# Interface mutations in a minibinder against a bacterial HEPN domain

Target, a bacterial HEPN domain-containing protein: MNFITKKDKVKYWLKTADQDWKVANHLFEKKDYSYALFFGHLTIEKILKAIFTDKKDKTPPFSHNLVYLSEKADLELNDENLELLEEVSDFNLEARYPDDKFSFYKKSTSEFTENKLKQIEGLKKWLLQKLQQSL

Starting binder, 83 residues: MSELTLEEIKNLIELVKKMKGLPIGEMMDMLDELSLNPKYFKAAAAFHALFSVAFIKGVKNIVDGILEVAKEILKEREEEEKQ

Folding the sequences together gives this model.
């Protein structure tokens, strides 16, 4: 029998989120800023999927929209974190599908990227605390 | 890889072949989707870990490298079962 338990799914999401966070920091160190933010997005997406899986015991929606995932996980976010989720949601597509002026690549300076990764890290820690409290 | 069964190694090989030639974003999307299928769950976890470590170490042609290692392990285990 090849079934995936709830605990195994949550562990998968958390472990792969941690691996993606390490990749994000590595990319920042290598000055690959747009893809550092892409992996920052993936980190938060997977933690939200872990929270959804833990609360609902269901397969999370296949979505890169972090606001949508947070709503499905019944998370209450303040306005600041909600704005951050909206912005970070865009990093996945903006990194992969640059416009013809490469606006996201140009916007992703060292300073912008460092500041966003710090905000993402704060959100990551807050979400992990929420998951621990629900256990 | 030593914790994977023979069938899970075969599933890893199938999964890695699907990843070949994909841009990294599309690869991560496919990996996420495949991780929800019980057939590929352990293979997806193994691939993600191997890819992340190789990526940070600056390894080139990571997907091909993972495929070659998985094929070698499968070959060794199939020979052990014949003995």
């Amino acid at each position: 029998m090849n079934f995936i338990t709830k605990k195994d799914k949550v562990k998968y999401w958390l472990k792969t989120a941690d691996q993606d966070w390490k990749v994000a920091n590595h990319l920042f160190e290598k000055k690959d800023y747009s893809y550092a933010l892409f992996f920052g997005h993936l980190t938060i997406e997977k933690i939200l999927k872990a929270i959804f899986t833990d609360k609902k015991d269901k397969t999370p929606p296949f979505s890169h929209n972090l606001v949508y995932l947070s709503e499905k996980a019944d998370l209450e976010l303040n306005d600041e974190n909600l704005e951050l989720l909206e912005e970070v949601s865009d990093f996945n597509l903006e990194a992969r599908y640059p416009d013809d002026k490469f606006s996201f690549y140009k916007k992703s300076t060292s300073e912008f990227t460092e500041n966003k990764l710090k905000q993402i890290e704060g959100l990551k820690k807050w979400l992990l605390q929420k998951l621990q409290q629900s256990l | 890889m030593s914790e994977l069964t023979l069938e899970e190694i075969k599933n890893l090989i199938e999964l890695v072949k699907k990843m070949k030639g994909l841009p990294i974003g599309e690869m991560m999307d496919m990996l996420d989707e495949l991780s929800l299928n019980p057939k590929y769950f352990k293979a997806a976890a193994a691939f993600h870990a191997l890819f992340s470590v190789a990526f940070i170490k600056g390894v080139k042609n990571i997907v091909d490298g993972i495929l070659e290692v998985a094929k070698e392990i499968l070959k060794e285990r199939e020979e052990e079962e014949k003995q």

The site on the target was mostly helical. It combined a surface around Ile4 and Tyr12, a polar stretch containing Gln19, Asp20 and Lys46, and a hydrophobic patch including Val23, Tyr35, Phe38 and Phe39. Phe62, His64 and Arg96 lay alongside. The binder faced it with its second and third helices.

All structures and binding effects described here were computed, and none was measured. Each variant was made from the running best, initially the starting binder, and compared with it. Mutations always refer to the binder.

## 1. E33R+K42W

Predicted binding strength for E33R+K42W was lower than for the running best. Neither original residue had a steady contact, whereas Arg33 reached target Phe62 and Trp42 met target Ile4 and Asp8. Binder Pro38, however, lost its packing against target Asn2 and Ile4. The bulky tryptophan may have displaced an existing fit at this edge.

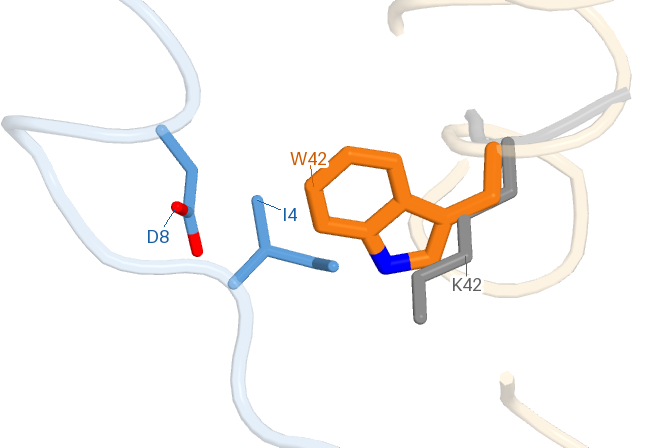
K42W near target Ile4 and Asp8, with the old side chain gray, the new one orange and target residues blue. Here and below, any dashes link polar atoms that lie close in one sampled model; only those that persist from model to model count as bonds in the text.

## 2. I24L+E26L+H48Y+A49S

I24L+E26L+H48Y+A49S was dropped, being predicted to bind far worse. Leu24 added target Phe38 to its contacts, but Leu26 lost the glutamate's hydrogen bond to target Tyr97. Tyr48 kept the histidine's hydrogen bonds to target Asp20 and Lys46, while Ser49 supplied the bond to Gln19. The larger ring may have suited this polar pocket poorly, although no mutation was isolated.

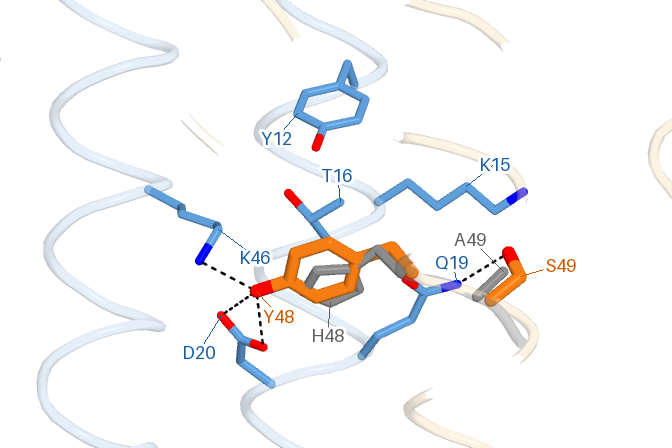
H48Y and A49S beside target Thr16, Gln19, Asp20 and Lys46.

## 3. G25P+F55I

When G25P+F55I was introduced, the computed verdict was improvement, and it became the running best. Gly25 had offered a backbone hydrogen bond to target Arg96; Pro25 laid its ring against Tyr35, Phe38 and Arg96. Ile55 kept target Val23 and Leu27 and exchanged His26 for Phe39, which binder Phe51 also reached. Better hydrophobic fit plausibly outweighed the loss of binder Glu26's bond to target Tyr97, with either mutation possibly responsible.

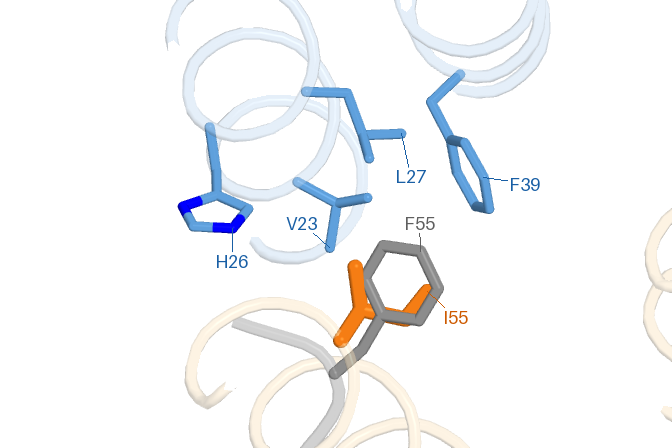
F55I among target Val23, His26, Leu27 and Phe39.

## 4. P25E+S52T

P25E+S52T was predicted to bind about as well as the running best, and was not retained. Glu25 preserved the proline's contacts, adding a hydrogen bond to target Tyr35 and a salt bridge to Lys101. Thr52 settled against target Gln19 and Val23. These gains may have been offset as binder Ile24 and Ile55 lost hydrophobic contacts.

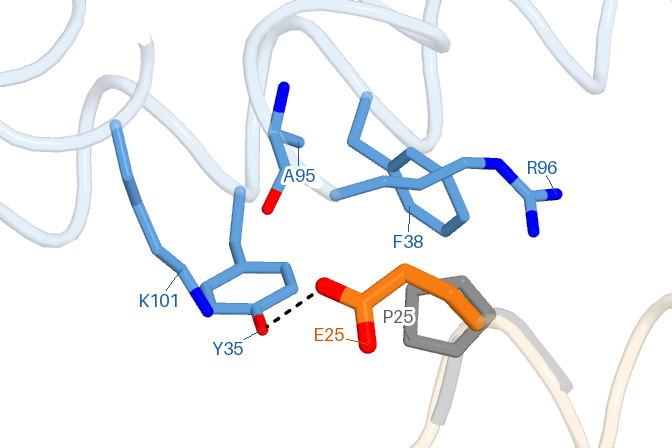
P25E with target Tyr35, Phe38, Arg96 and Lys101.

## 5. N37M+K39T+F41V+S52T

Modelled binding of N37M+K39T+F41V+S52T paralleled the running best, which stayed in place. Binder positions 37 and 39 remained peripheral, and Thr52 again met target Gln19 and Val23. Val41 kept target Ile4 and Tyr12 but fell short of Asp8. Binder His48 lost its hydrogen bonds to target Gln19 and Lys46, suggesting that these were dispensable or compensated, perhaps by a new salt bridge from binder Asp32 to target Lys49.

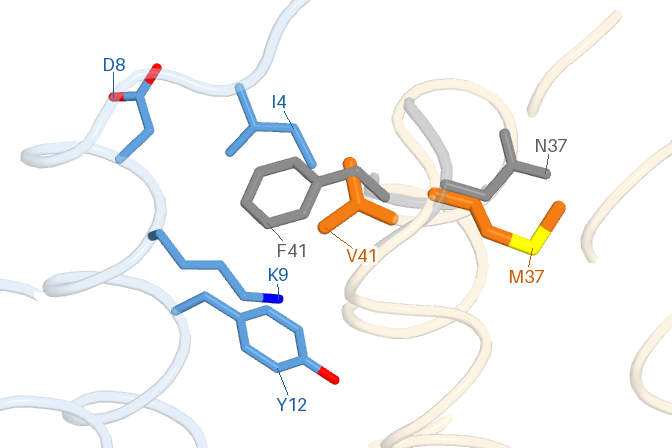
F41V and N37M near target Ile4, Asp8 and Tyr12.

## 6. D29W+A44W

Computed binding strength for D29W+A44W was level with the running best, so neither mutation was kept. Trp29 gave up the aspartate's salt bridge to target Arg96, but lay against that residue and still hydrogen-bonded to His64. Trp44 reached target Trp13, Thr16 and Lys46, beyond the range of alanine. The added surface may have compensated for the lost charge pair.

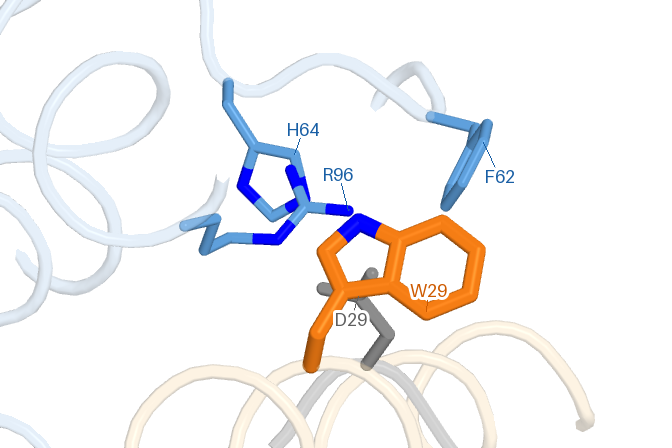
D29W beside target Phe62, His64 and Arg96.

## 7. D29V+E33P+F41L+A49L

D29V+E33P+F41L+A49L was discarded, with much weaker predicted binding. Val29 touched target His64 and Arg96 but could form neither of the aspartate's polar bonds. Leu41 lost target Asp8, while Leu49 gained packing against Gln19. Pro33 made no steady contact and may have strained its helix, offering a second explanation alongside the losses at position 29.

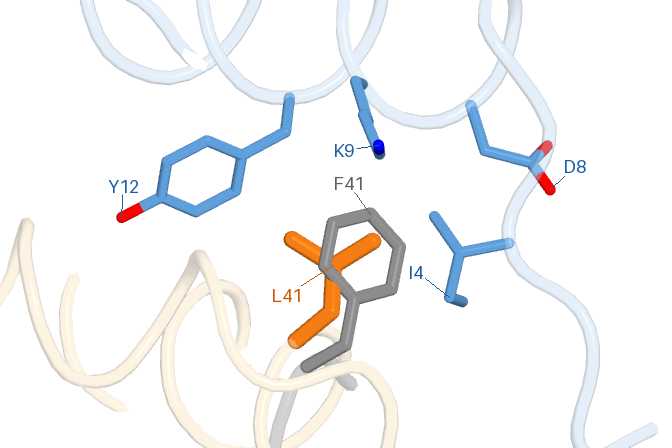
F41L facing target Ile4, Asp8, Lys9 and Tyr12.

## 8. P25L+D32F+S35L+L36F

With P25L+D32F+S35L+L36F, the predicted verdict was severe impairment. Phe32 spread across target Trp13, Leu42, Glu45, Lys46 and His64, and Leu35 and Phe36 also converged on Trp13. Leu25 lost target Tyr35, as did binder Ile24, and binder Pro38 left target Asn2 and Ile4. Bulk in the partly charged centre may have unseated both ends of the interface.

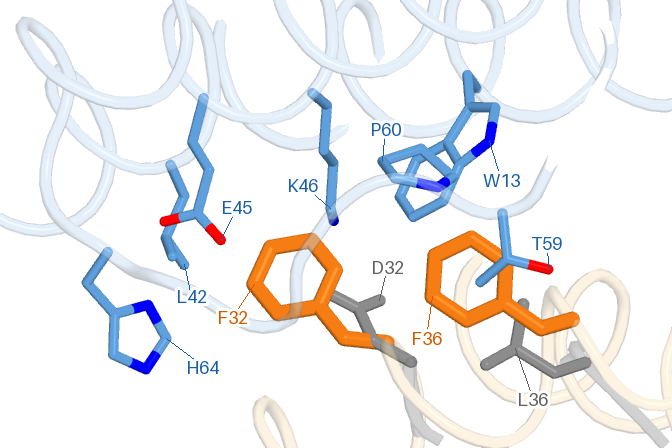
D32F and L36F among target Trp13, Glu45, Lys46, Thr59 and Pro60.

## 9. D29G+N37L+H48Q+I55Y

D29G+N37L+H48Q+I55Y was expected to bind the target far worse. Gly29 lost the bonds to target His64 and Arg96, and glycine also tends to destabilize helices. Gln48 kept hydrogen bonds to target Asp20 and Lys46 but lost Gln19 altogether. Tyr55 preserved the isoleucine's contacts and Leu37 lay clear of the target, making positions 29 and 48 the likelier causes.

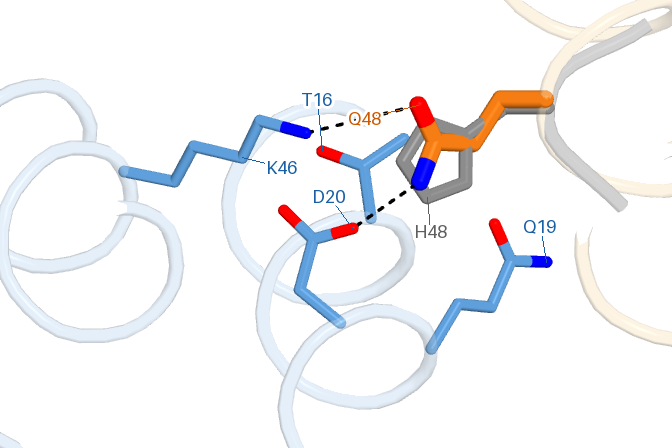
H48Q with target Thr16, Gln19, Asp20 and Lys46.

## 10. A49L+I55Y

Predicted binding of A49L+I55Y matched the running best without replacing it. Leu49 rested against target Gln19, which alanine had only grazed, and Tyr55 covered Val23, Leu27 and Phe39, as isoleucine had. Their tolerance here suggested that other mutations had driven the losses in variants 7 and 9.

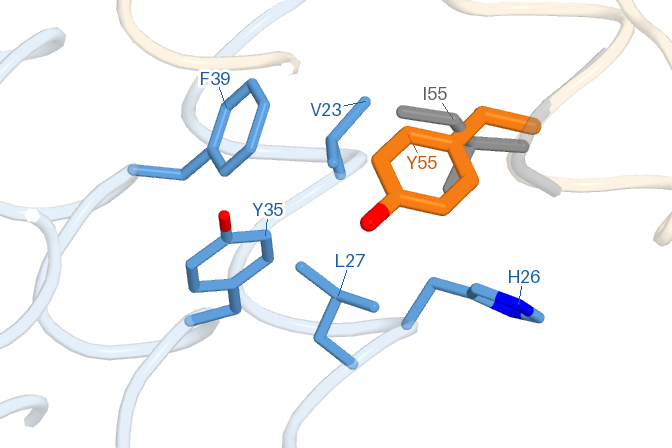
I55Y against target Val23, Leu27 and Phe39.

## 11. D29M+A49Q

Modelled binding strength for D29M+A49Q fell far below the running best. Met29 lay against target His64 and Arg96 without a hydrogen bond or salt bridge, while Gln49 only brushed Lys15 and Gln19. Position 29 was the likelier cause. Tryptophan, tolerated there in variant 6, had preserved the His64 bond that valine, glycine and methionine all lost.

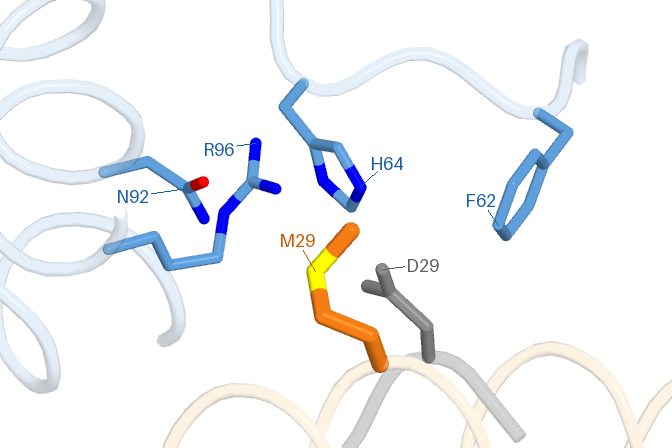
D29M near target Phe62, His64 and Arg96.

## 12. L31A+S35A+F41L+F51I

L31A+S35A+F41L+F51I was set aside, as it was predicted to bind worse. Ala31 and Ala35 met target Tyr12 much as their predecessors had. Leu41 lost target Asp8, Ile51 lost Phe39, and binder His48 withdrew from target Gln19. Valine at position 41 had also lost Asp8 without a net penalty, so the decline may have reflected several side chains shrinking together.

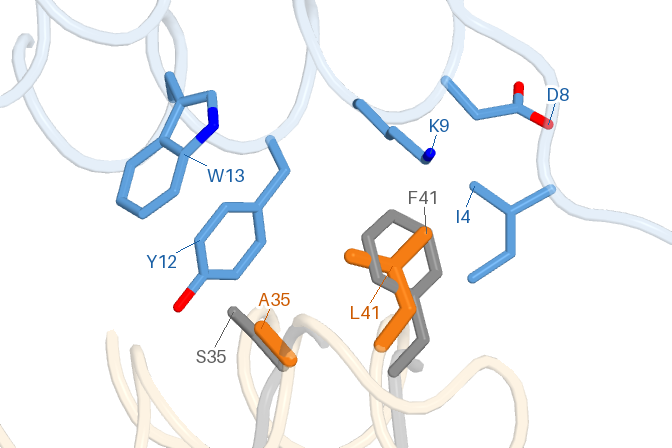
F41L and S35A near target Ile4, Asp8, Tyr12 and Trp13.

## 13. P25Q+H48T

Once P25Q+H48T was introduced, the computed verdict was marked impairment. Gln25 formed hydrogen bonds to target Tyr35 and the backbone of Ala95. The short Thr48 retained only target Thr16, losing the histidine's bonds to Gln19, Asp20 and Lys46. Since position 25 had accepted the similarly shaped glutamate, the vacated polar pocket seemed the better explanation.

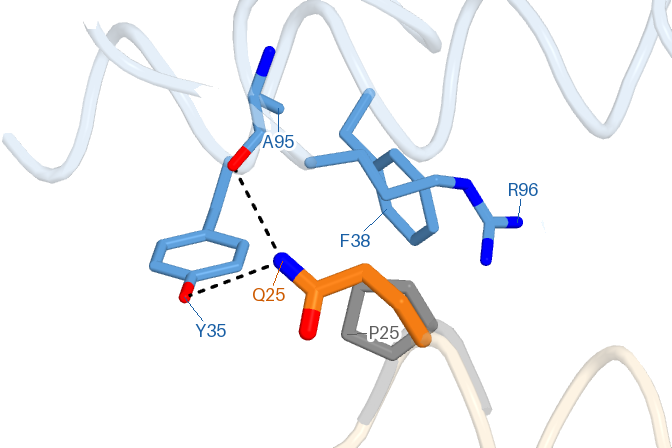
P25Q beside target Tyr35, Phe38, Ala95 and Arg96.

## 14. M28D+E33R+L36A+G65A

M28D+E33R+L36A+G65A was predicted to bind better and became the running best. Asp28 kept the methionine's contact with target Leu42 and added a salt bridge to Lys46, despite nearby Asp20 and Glu45. Arg33 lay against target Phe62, and binder Asp32 gained both Phe62 and a salt bridge to target Lys49. Ala36 largely released target Thr59, while Ala65, away from the interface, may have steadied its helix. Charge pairing plausibly helped, but no mutation could be credited alone, and E33R had also appeared in the weaker variant 1.

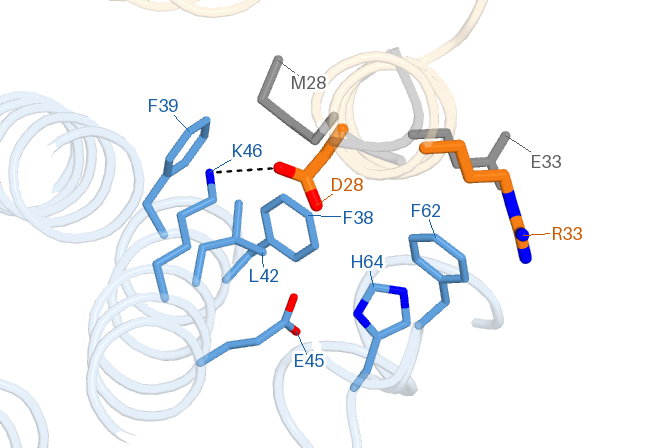
M28D and E33R with target Leu42, Glu45, Lys46 and Phe62.

## 15. S35A+A45G+A49S+I62P

Computed binding of S35A+A45G+A49S+I62P was comparable to the running best, which was retained. Ala35 stayed against target Tyr12, whereas Gly45 made only a glancing contact with it. Ser49 gained a hydrogen bond to target Gln19, and binder position 62 remained outside the interface. These modest changes apparently balanced or mattered little.

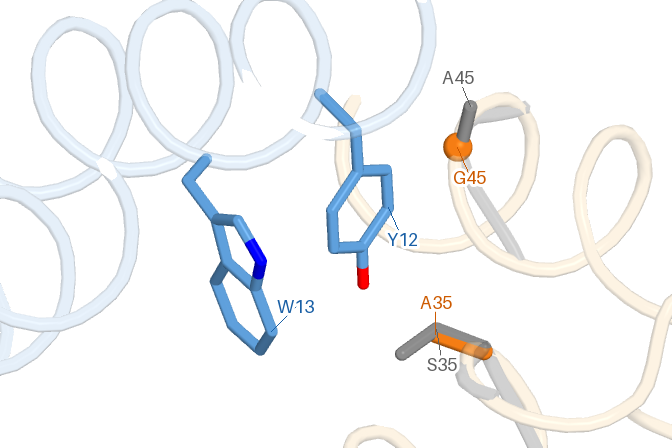
S35A and A45G beside target Tyr12 and Trp13.

## 16. D28L+I56V

Predicted binding strength for D28L+I56V was level with the running best, and the variant was not adopted. Leu28 exchanged the salt bridge to target Lys46 for packing against Phe38 and Phe39, escaping the nearby acidic residues. Val56 lost target Lys22 and Val23 but gained a backbone hydrogen bond to His26. Position 28 thus appeared to support either charge pairing or hydrophobic contact.

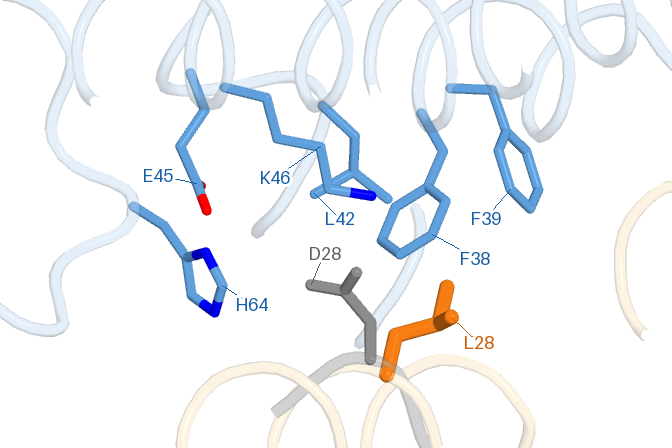
D28L among target Phe38, Phe39, Leu42 and Lys46.

## 17. I24V+F41R+A45D+S52Q

I24V+F41R+A45D+S52Q was rejected, with far poorer predicted binding. It could not be placed reliably on the target, so its contacts were unknown. Ile24 had met target Tyr35 and Phe39, Phe41 and Ala45 had both rested on Tyr12, and Ser52 had skimmed Gln19 and Val23. Placing charges against the Tyr12 surface may have been costly.

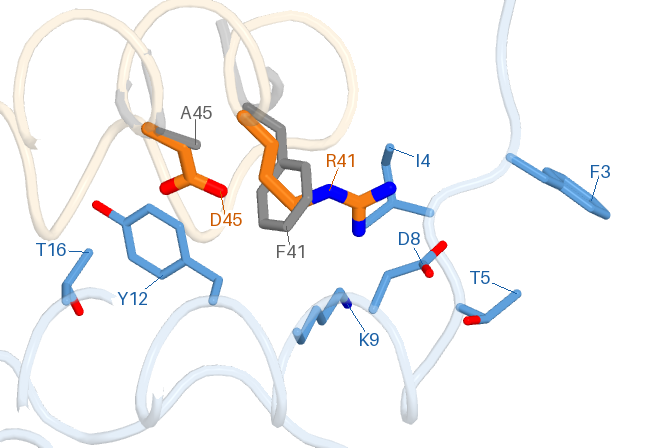
F41R and A45D laid onto the earlier design's pose, near target Ile4, Asp8, Lys9 and Tyr12.

## 18. D29G+H48D+A49Q+I55L

With D29G+H48D+A49Q+I55L, the predicted verdict was severe impairment, and again no reliable binding geometry emerged. Gly29 removed the side chain that had bonded to target His64 and Arg96, and Asp48 would have faced the like charge of target Asp20. These seemed likelier causes than Gln49, at a position near target Gln19, or the conservative Leu55 beside target Val23.

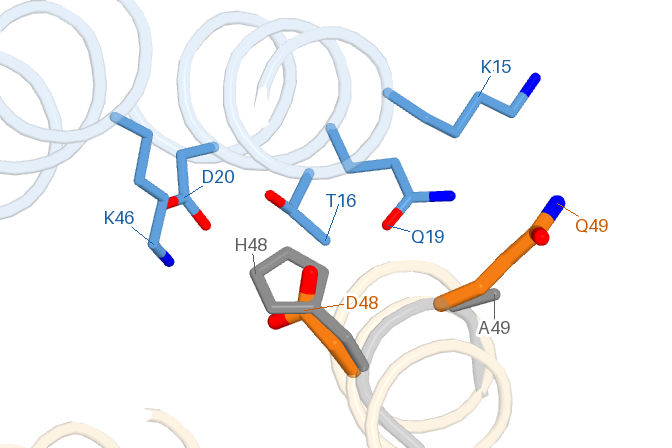
H48D and A49Q laid onto the earlier design's pose, near target Gln19, Asp20 and Lys46.

## The final design and what the target favors

The best design overall was variant 14, carrying G25P+M28D+E33R+L36A+F55I+G65A. Its interface was modelled with confidence, and it was predicted to bind far better than the starting binder.

Final sequence: MSELTLEEIKNLIELVKKMKGLPIPEMDDMLDRLSANPKYFKAAAAFHALFSVAIIKGVKNIVDAILEVAKEILKEREEEEKQ

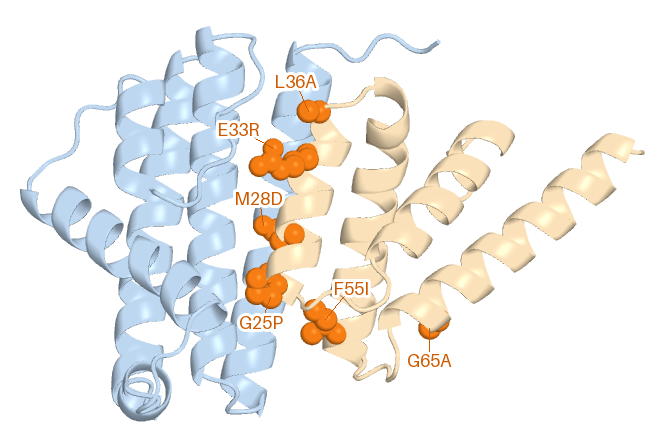
The final complex, with the target pale blue, the binder pale orange and side chains that differ from the start as orange spheres.

The predictions favored two polar anchors on the binder: His48, among target Gln19, Asp20 and Lys46, and a hydrogen-bonding residue at position 29 facing target His64, such as the aspartate that also paired with Arg96. Every variant that replaced His48, or left position 29 unable to bond to His64, fared far worse, although each carried other mutations.

Around these anchors, the predictions favored nonpolar side chains: Ile24 and Pro25 at the target's Tyr35, Phe38 and Phe39 patch, Ile55 and Ile56 by target Val23, and Phe41 with a small residue at position 45 on target Tyr12. In the centre, the best design paired Asp28 and Asp32 with target Lys46 and Lys49, though leucine also served at position 28. Positions 49 and 55 allowed some variety. The changes to avoid, judged from combined mutations, were clustered bulk at positions 32, 35 and 36, charges at 41 and 45, and possibly proline at 33 or tryptophan at 42.